The target is a bacterial DUF5615 domain-containing protein.

Target sequence: MKIYADENIERSIVEGLRRRRIEVISARELGYHGKSDEFHIKKASELKAVILTHDVDFIKMAQEAKANHCGIIFSHPKNVTIGQCIRDVELIVSILTDEDMQNHIEFL

Starting nanobody, numbered sequentially along the chain: EVQLVESGGGLVQAGGSLRLSCAASGSISDESRYGWYRQAPGKQRVVVASILARGHALYSNSVKGRFTISRDNAKNTVYLQMNSLKPEDTAVYYCWLSDEDGEDYWGQGTQVTVSS

Backbone model:
Amino acid sequence: MKIYADENIERSIVEGLRRRRIEVISARELGYHGKSDEFHIKKASELKAVILTHDVDFIKMAQEAKANHCGIIFSHPKNVTIGQCIRDVELIVSILTDEDMQNHIEFL
Amino acid sequence: EVQLVESGGGLVQAGGSLRLSCAASGSISDESRYGWYRQAPGKQRVVVASILARGHALYSNSVKGRFTISRDNAKNTVYLQMNSLKPEDTAVYYCWLSDEDGEDYWGQGTQVTVSS
């Protein structure tokens, strides 16, 4: 399972997931700042990656537009710490398959 | 430093139910993660259920809707309620704890056998 971290995901989360041998594609590292949510969903789908985001607008767009996606993991920074987010994403990657994540939204 | 003791396994007919218990003792942090793994004959040990940081339960697709993981924080005990059991659920079930430092602890395993 590949993770596509949007530009708002902390560098420490990206690095922490990589230390746990999870493949993470960082929108920030690719220079995709200022891109639309539609751009990111399309890019993640092309990469067959699950989106990791703090942005509720991804959830609204996926639900309202019924756009196909390879999965979304939503984390609100007030609800989980950086360490909790890393450990919960690791559990999701170990428990759920790419097929389980298709058009699925996991709320942390 | 952490010990896990499983109970509740046994032989049951298909369609039946079992409840596994795992009592944890020792130095247990509030940030510990709990889960259940299983290992079928000739297969790798795989996760079937875990509880995320905010108490949200996560299940493998093979057990979703049939199994329920829960935790009693006062007793440091985690449970796996297994309903609508199938012969394919036959395995040794392991309680798992991961502490704040990422160190893993395992129970001894309890055998679950589902006959047709």

All structures and binding effects described here were computed rather than measured.

## Step 1: E103N

E103N, in the binder's CDR3, was predicted to be neutral. Neither glutamate nor asparagine made steady contact with the target, so the charge apparently mattered little. The starting design remained the parent, the best design so far and the basis for further changes.

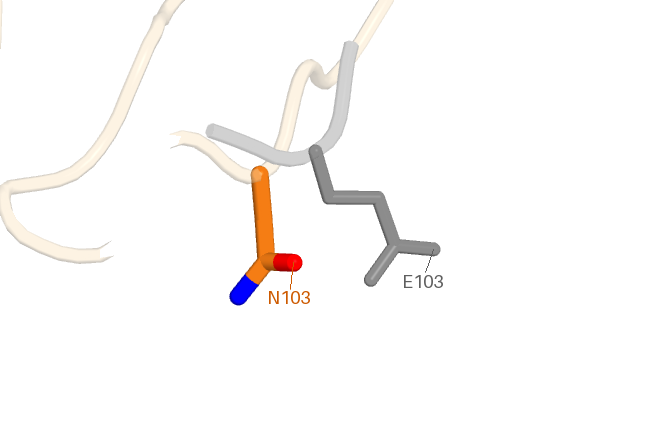
E103N, with no target residue close enough to draw; close-ups show old side chains gray, new ones orange and target residues blue. In every panel, a dashed line is a polar contact in that particular model; only those that persist from model to model count as bonds in the text.

## Step 2: R54V/L58F/D99Y

R54V/L58F/D99Y was computed to be strongly unfavorable and was discarded. In the parent, CDR2 Arg54 lay against target Asn79 and Val80 and hydrogen-bonded to the Leu108 backbone. Binder Leu58 covered target Ile92, Ile95 and Leu96, while CDR3 Asp99 made a backbone hydrogen bond with target Arg87. The variant could not be docked reliably, and no single change could be blamed.

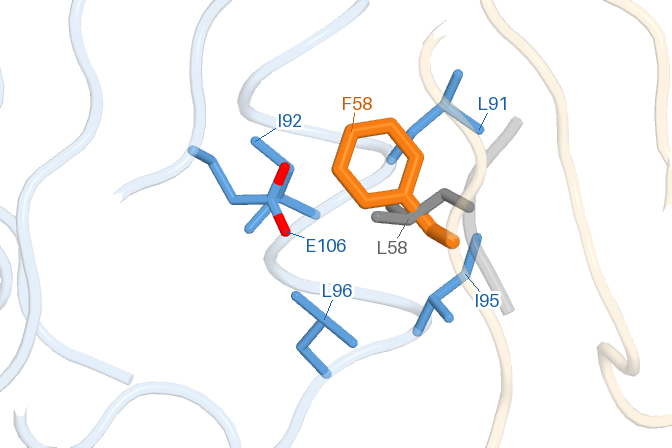
L58F with target Leu91, Ile92, Ile95, Leu96 and Glu106.

## Step 3: R54L/H56F/L58Y

The CDR2 combination R54L/H56F/L58Y was predicted to be highly deleterious. Its placement was uncertain, but leucine and phenylalanine lack the polar side-chain groups with which binder Arg54 and His56 had bonded to target Leu108 and Glu106. Tyrosine may also have crowded Leu58's site. The parent was kept.

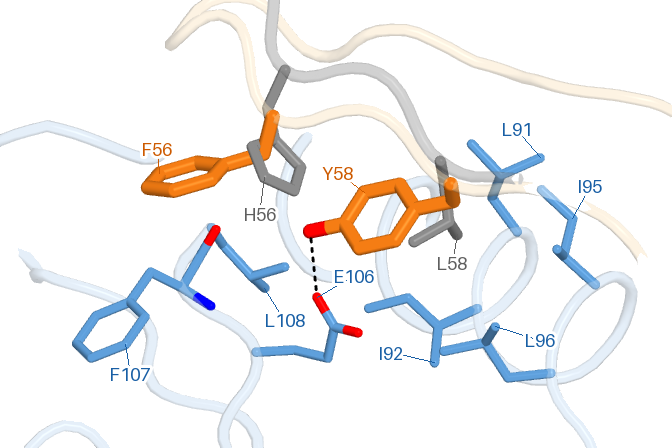
L58Y and H56F near target Leu91, Ile92, Ile95 and Glu106.

## Step 4: L52Q

L52Q alone had a large deleterious effect on predicted binding and was dropped. CDR2 Leu52 had rested on target Asp88 and Leu91, whereas the glutamine variant gave no dependable complex. A polar amide probably substituted poorly for hydrocarbon beside a target leucine.

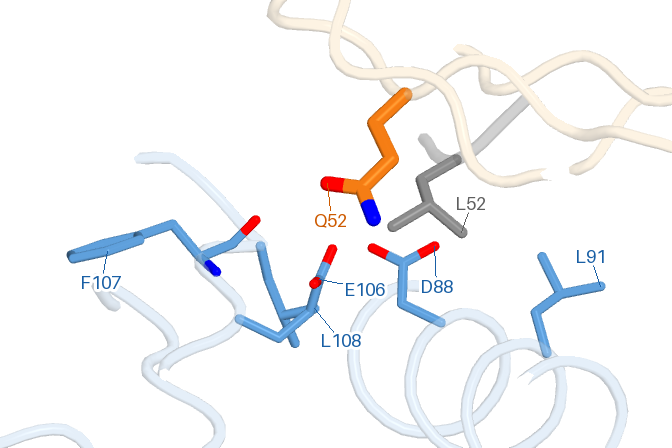
L52Q near target Asp88, Leu91 and Glu106.

## Step 5: S98D

S98D, in CDR3, was computed to be unfavorable and was not kept. Serine's backbone hydrogen bond with target Arg87 gave way to packing and a salt bridge from aspartate. However, binder Glu31 and Asp99 also lost their backbone hydrogen bonds with Arg87, so the ion pair may have cost more than it supplied.

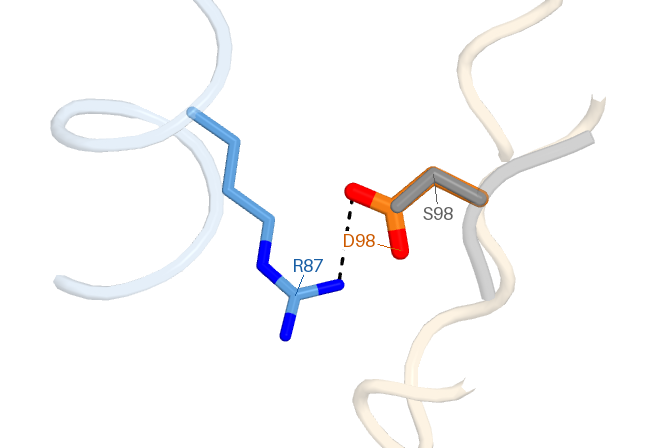
S98D with target Arg87, the old binder laid onto the new pose.

## Step 6: E31Q/L52F

For E31Q/L52F, the prediction was strongly unfavorable, and the parent stood. CDR1 Glu31 had made a backbone hydrogen bond with target Arg87, which glutamine could in principle retain. Phenylalanine's bulk against target Asp88 and Leu91 was the likelier problem, although no reliable structure emerged to confirm this.

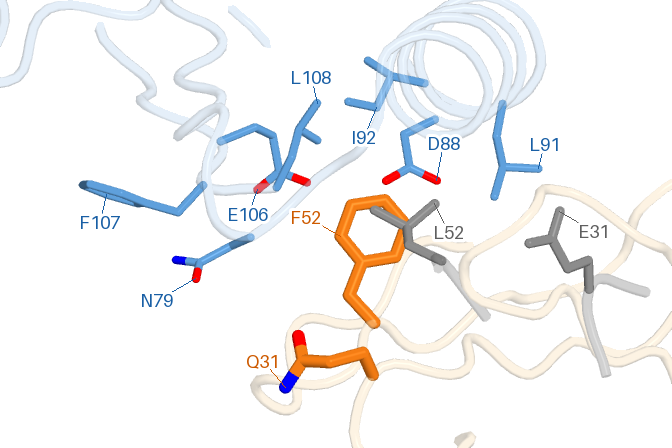
L52F and E31Q, with target residues including Asp88 and Leu91.

## Step 7: R33T/Y59V/D99S

R33T/Y59V/D99S was predicted to be neutral and was not adopted. CDR1 Arg33 had formed a salt bridge with target Asp88 and contacted Leu91, but sat near the like-charged Arg87. Threonine only grazed all three, perhaps giving up attraction and repulsion together. Binder position 59 stayed peripheral, and Ser99 retained the backbone hydrogen bond with target Arg87.

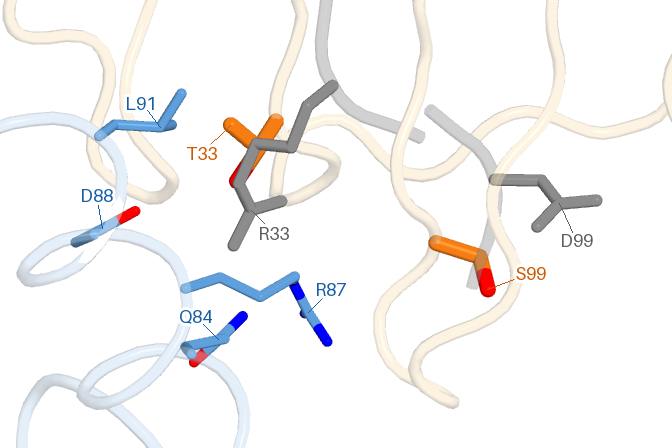
R33T and D99S with target Gln84, Arg87, Asp88 and Leu91.

## Step 8: S50D/L52F

S50D/L52F was computed to be very unfavorable and was rejected. CDR2 Ser50 and Leu52 had both touched target Leu91; the variant had no well-defined binding mode. Burying a carboxylate there could be costly, but L52F, also present in step 6, might account for the result by itself.

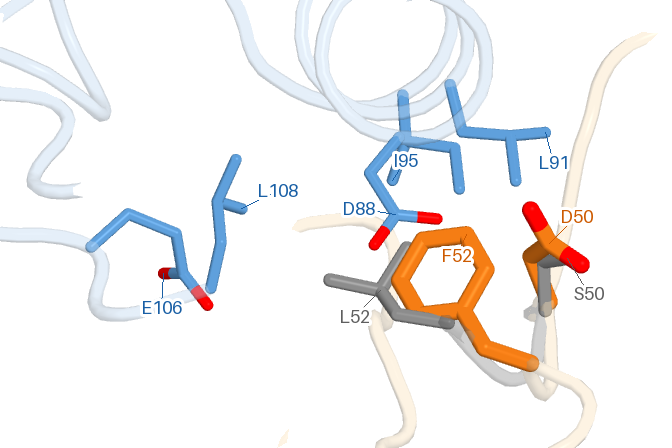
L52F and S50D near target Asp88, Leu91 and Ile95, the variant laid onto the parent's pose.

## Step 9: A53F/H56Y/L58Y

A53F/H56Y/L58Y was predicted to be severely deleterious, leaving the parent in place. CDR2 Ala53 had fitted against target Gln84, with a backbone hydrogen bond to Asp88, while binder His56 and Leu58 met target Glu106 and the hydrophobic patch around Ile95. Three larger rings may have overfilled this surface, though the modelled arrangement was too uncertain to tell.

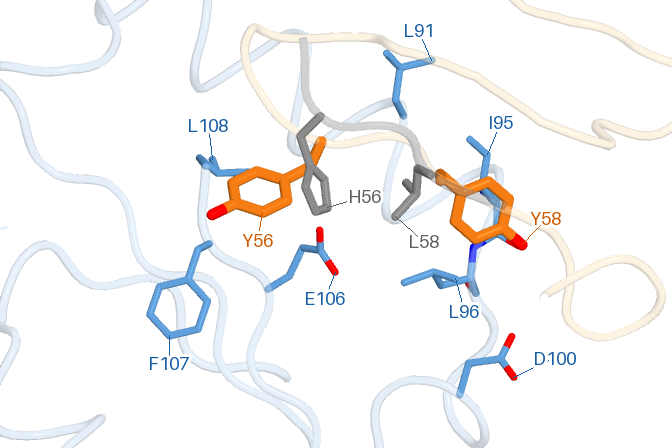
L58Y and H56Y near target Ile95, Leu96 and Glu106, the variant laid onto the parent's pose.

## Step 10: S50Y/E100S

The computed effect of S50Y/E100S was neutral, so it was not retained. Binder Tyr50 kept serine's contact with target Leu91 and added packing and a hydrogen bond to Asp88, while CDR3 position 100 remained marginal. The binder shifted, and its Glu31 and Arg33 lost contacts with target Arg87 and Leu91, respectively, possibly cancelling the gains.

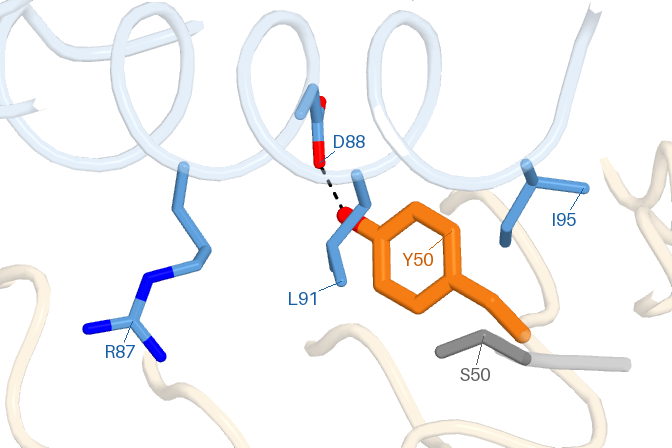
S50Y with target Arg87, Asp88, Leu91 and Ile95.

## Step 11: D30S/H56R/G102L

D30S/H56R/G102L was predicted to be beneficial and became the parent. Binder Arg56 replaced histidine's hydrogen bond to target Glu106 with packing and a salt bridge. In CDR3, Leu102 reached target Gly83 and Arg87, where glycine had made no steady contact. CDR1 position 30 stayed off the interface, and binder Arg33 no longer sat close to target Arg87. Better charge pairing and added packing were both plausible causes, but neither was tested separately.

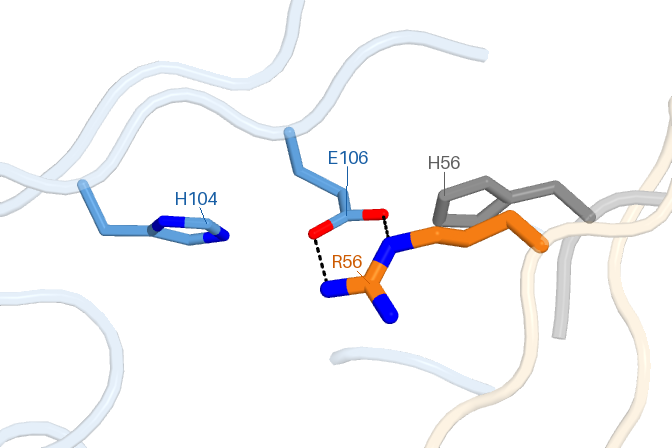
H56R with target His104 and Glu106.

## Step 12: E31K/E103N

E31K/E103N was computed to be neutral and was set aside. In the new parent, binder Glu31 hydrogen-bonded to target Gln84; lysine merely brushed that residue, suggesting the bond was dispensable. Binder position 103 again had no steady partner.

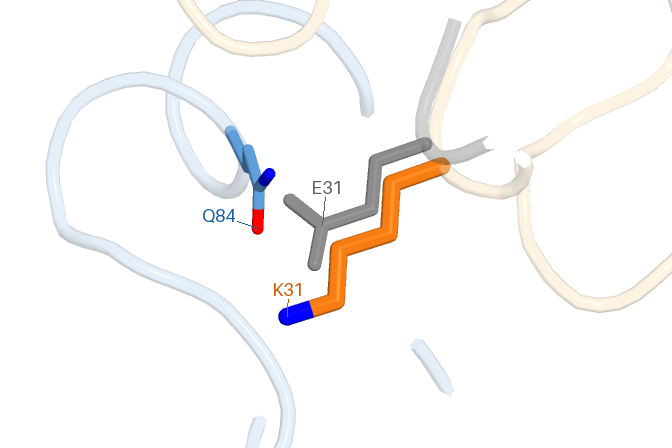
E31K with target Gln84.

## Step 13: A53S

A53S was predicted to be deleterious and was not carried forward. Binder Ala53 had no steady contact in this parent, while serine made backbone and side-chain hydrogen bonds with target Asp88. These contacts did not explain the loss, although the cost of stripping water from polar groups can outweigh the bonds they form.

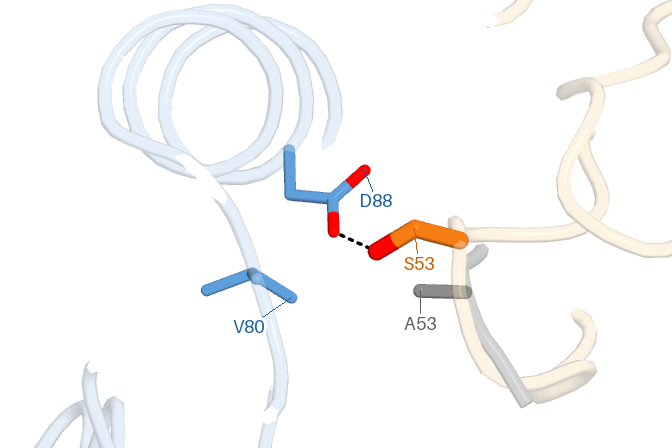
A53S with target Val80 and Asp88.

## Step 14: R33Q

R33Q was computed to be favorable, giving a new parent. Binder Arg33 had contacted target Gln84 and paired with Asp88. Glutamine instead hydrogen-bonded to both Arg87 and Asp88 and lay against Arg87. An uncharged amide, able to donate and accept hydrogen bonds, probably suited these opposite charges, which the shorter threonine of step 7 had scarcely reached. Binder Ala53 also regained its contacts with target Gln84 and Asp88.

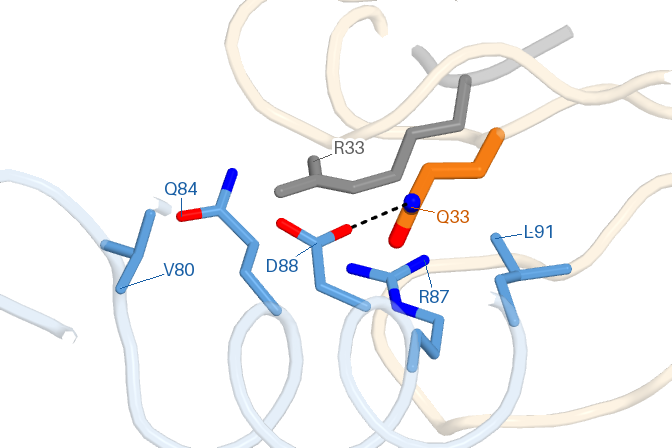
R33Q with target Val80, Gln84, Arg87, Asp88 and Leu91.

## Step 15: R54Y/R56F/L58V

The prediction for R54Y/R56F/L58V was unfavorable, and the parent was retained. The binder shifted: Tyr54 bonded to target Gln84 and Asp88, Phe56 settled on Asp88, Leu91, Ile92 and Leu108, and Val58 spread leucine's contacts to Leu91 and Leu96. This packing apparently could not repay the loss of the arginines' bonds to target Leu108 and Glu106, and of binder Gln33's bond to target Asp88.

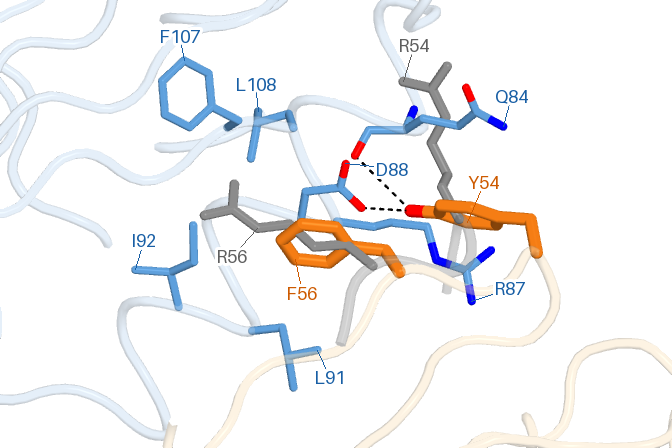
R54Y and R56F near target Gln84, Asp88, Leu91 and Leu108, the old binder laid onto the new pose.

## Step 16: E31K/S50A

E31K/S50A was predicted to be beneficial and was adopted. Binder position 31 went from a glancing contact with target Gln84 and Arg87 to no steady contact. Ala50 touched target Leu91 as serine had, and binder Gln33 gained a hydrogen bond to the target Gln84 backbone. Since E31K had appeared neutral in step 12, removing a hydroxyl beside Leu91 was the likelier cause, though S50A was never tested alone.

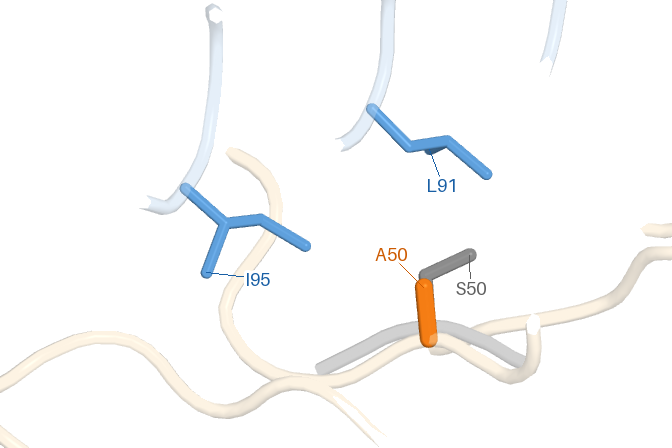
S50A with target Leu91 and Ile95.

## What the predictions favor

The best design carried D30S/E31K/R33Q/S50A/H56R/G102L. Its interface was modelled with confidence, and its predicted binding was far better than that of the starting design.

Final sequence: EVQLVESGGGLVQAGGSLRLSCAASGSISSKSQYGWYRQAPGKQRVVVAAILARGRALYSNSVKGRFTISRDNAKNTVYLQMNSLKPEDTAVYYCWLSDEDLEDYWGQGTQVTVSS

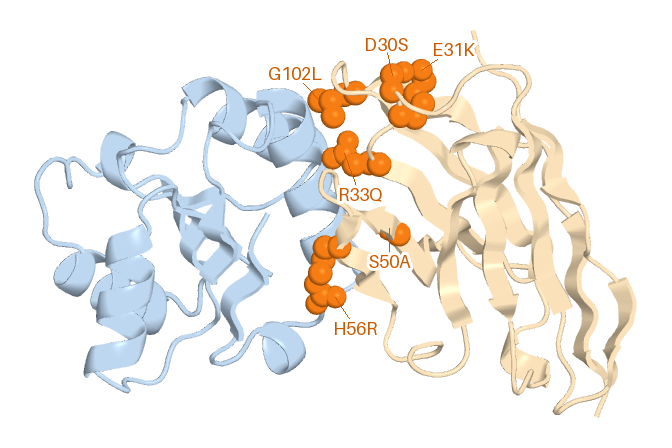
The final complex, target pale blue and binder pale orange, with side chains that differ from the start as orange spheres.

The predictions favored nonpolar side chains over the target's helical Leu91, Ile92 and Ile95, supplied by binder Val47, Ala50, Leu52, Leu58 and Trp96. At target Gln84, Arg87 and Asp88, they favored an uncharged amide at binder position 33, with a small Ala53 alongside. The best design also placed Leu102 against target Arg87 and paired Asp104 with it. Binder Arg54 and Arg56 suited the target's Leu108 backbone and Glu106, respectively, whereas binder positions 31 and 103 appeared tolerant.

The changes to avoid, on these predictions, were replacing binder Leu52, introducing Ser53 or Asp98, and combinations that exchanged Arg54 for a hydrophobic residue or put an aromatic ring at position 58. An added hydrogen bond or salt bridge was no guarantee of a predicted gain, especially when neighboring contacts were lost.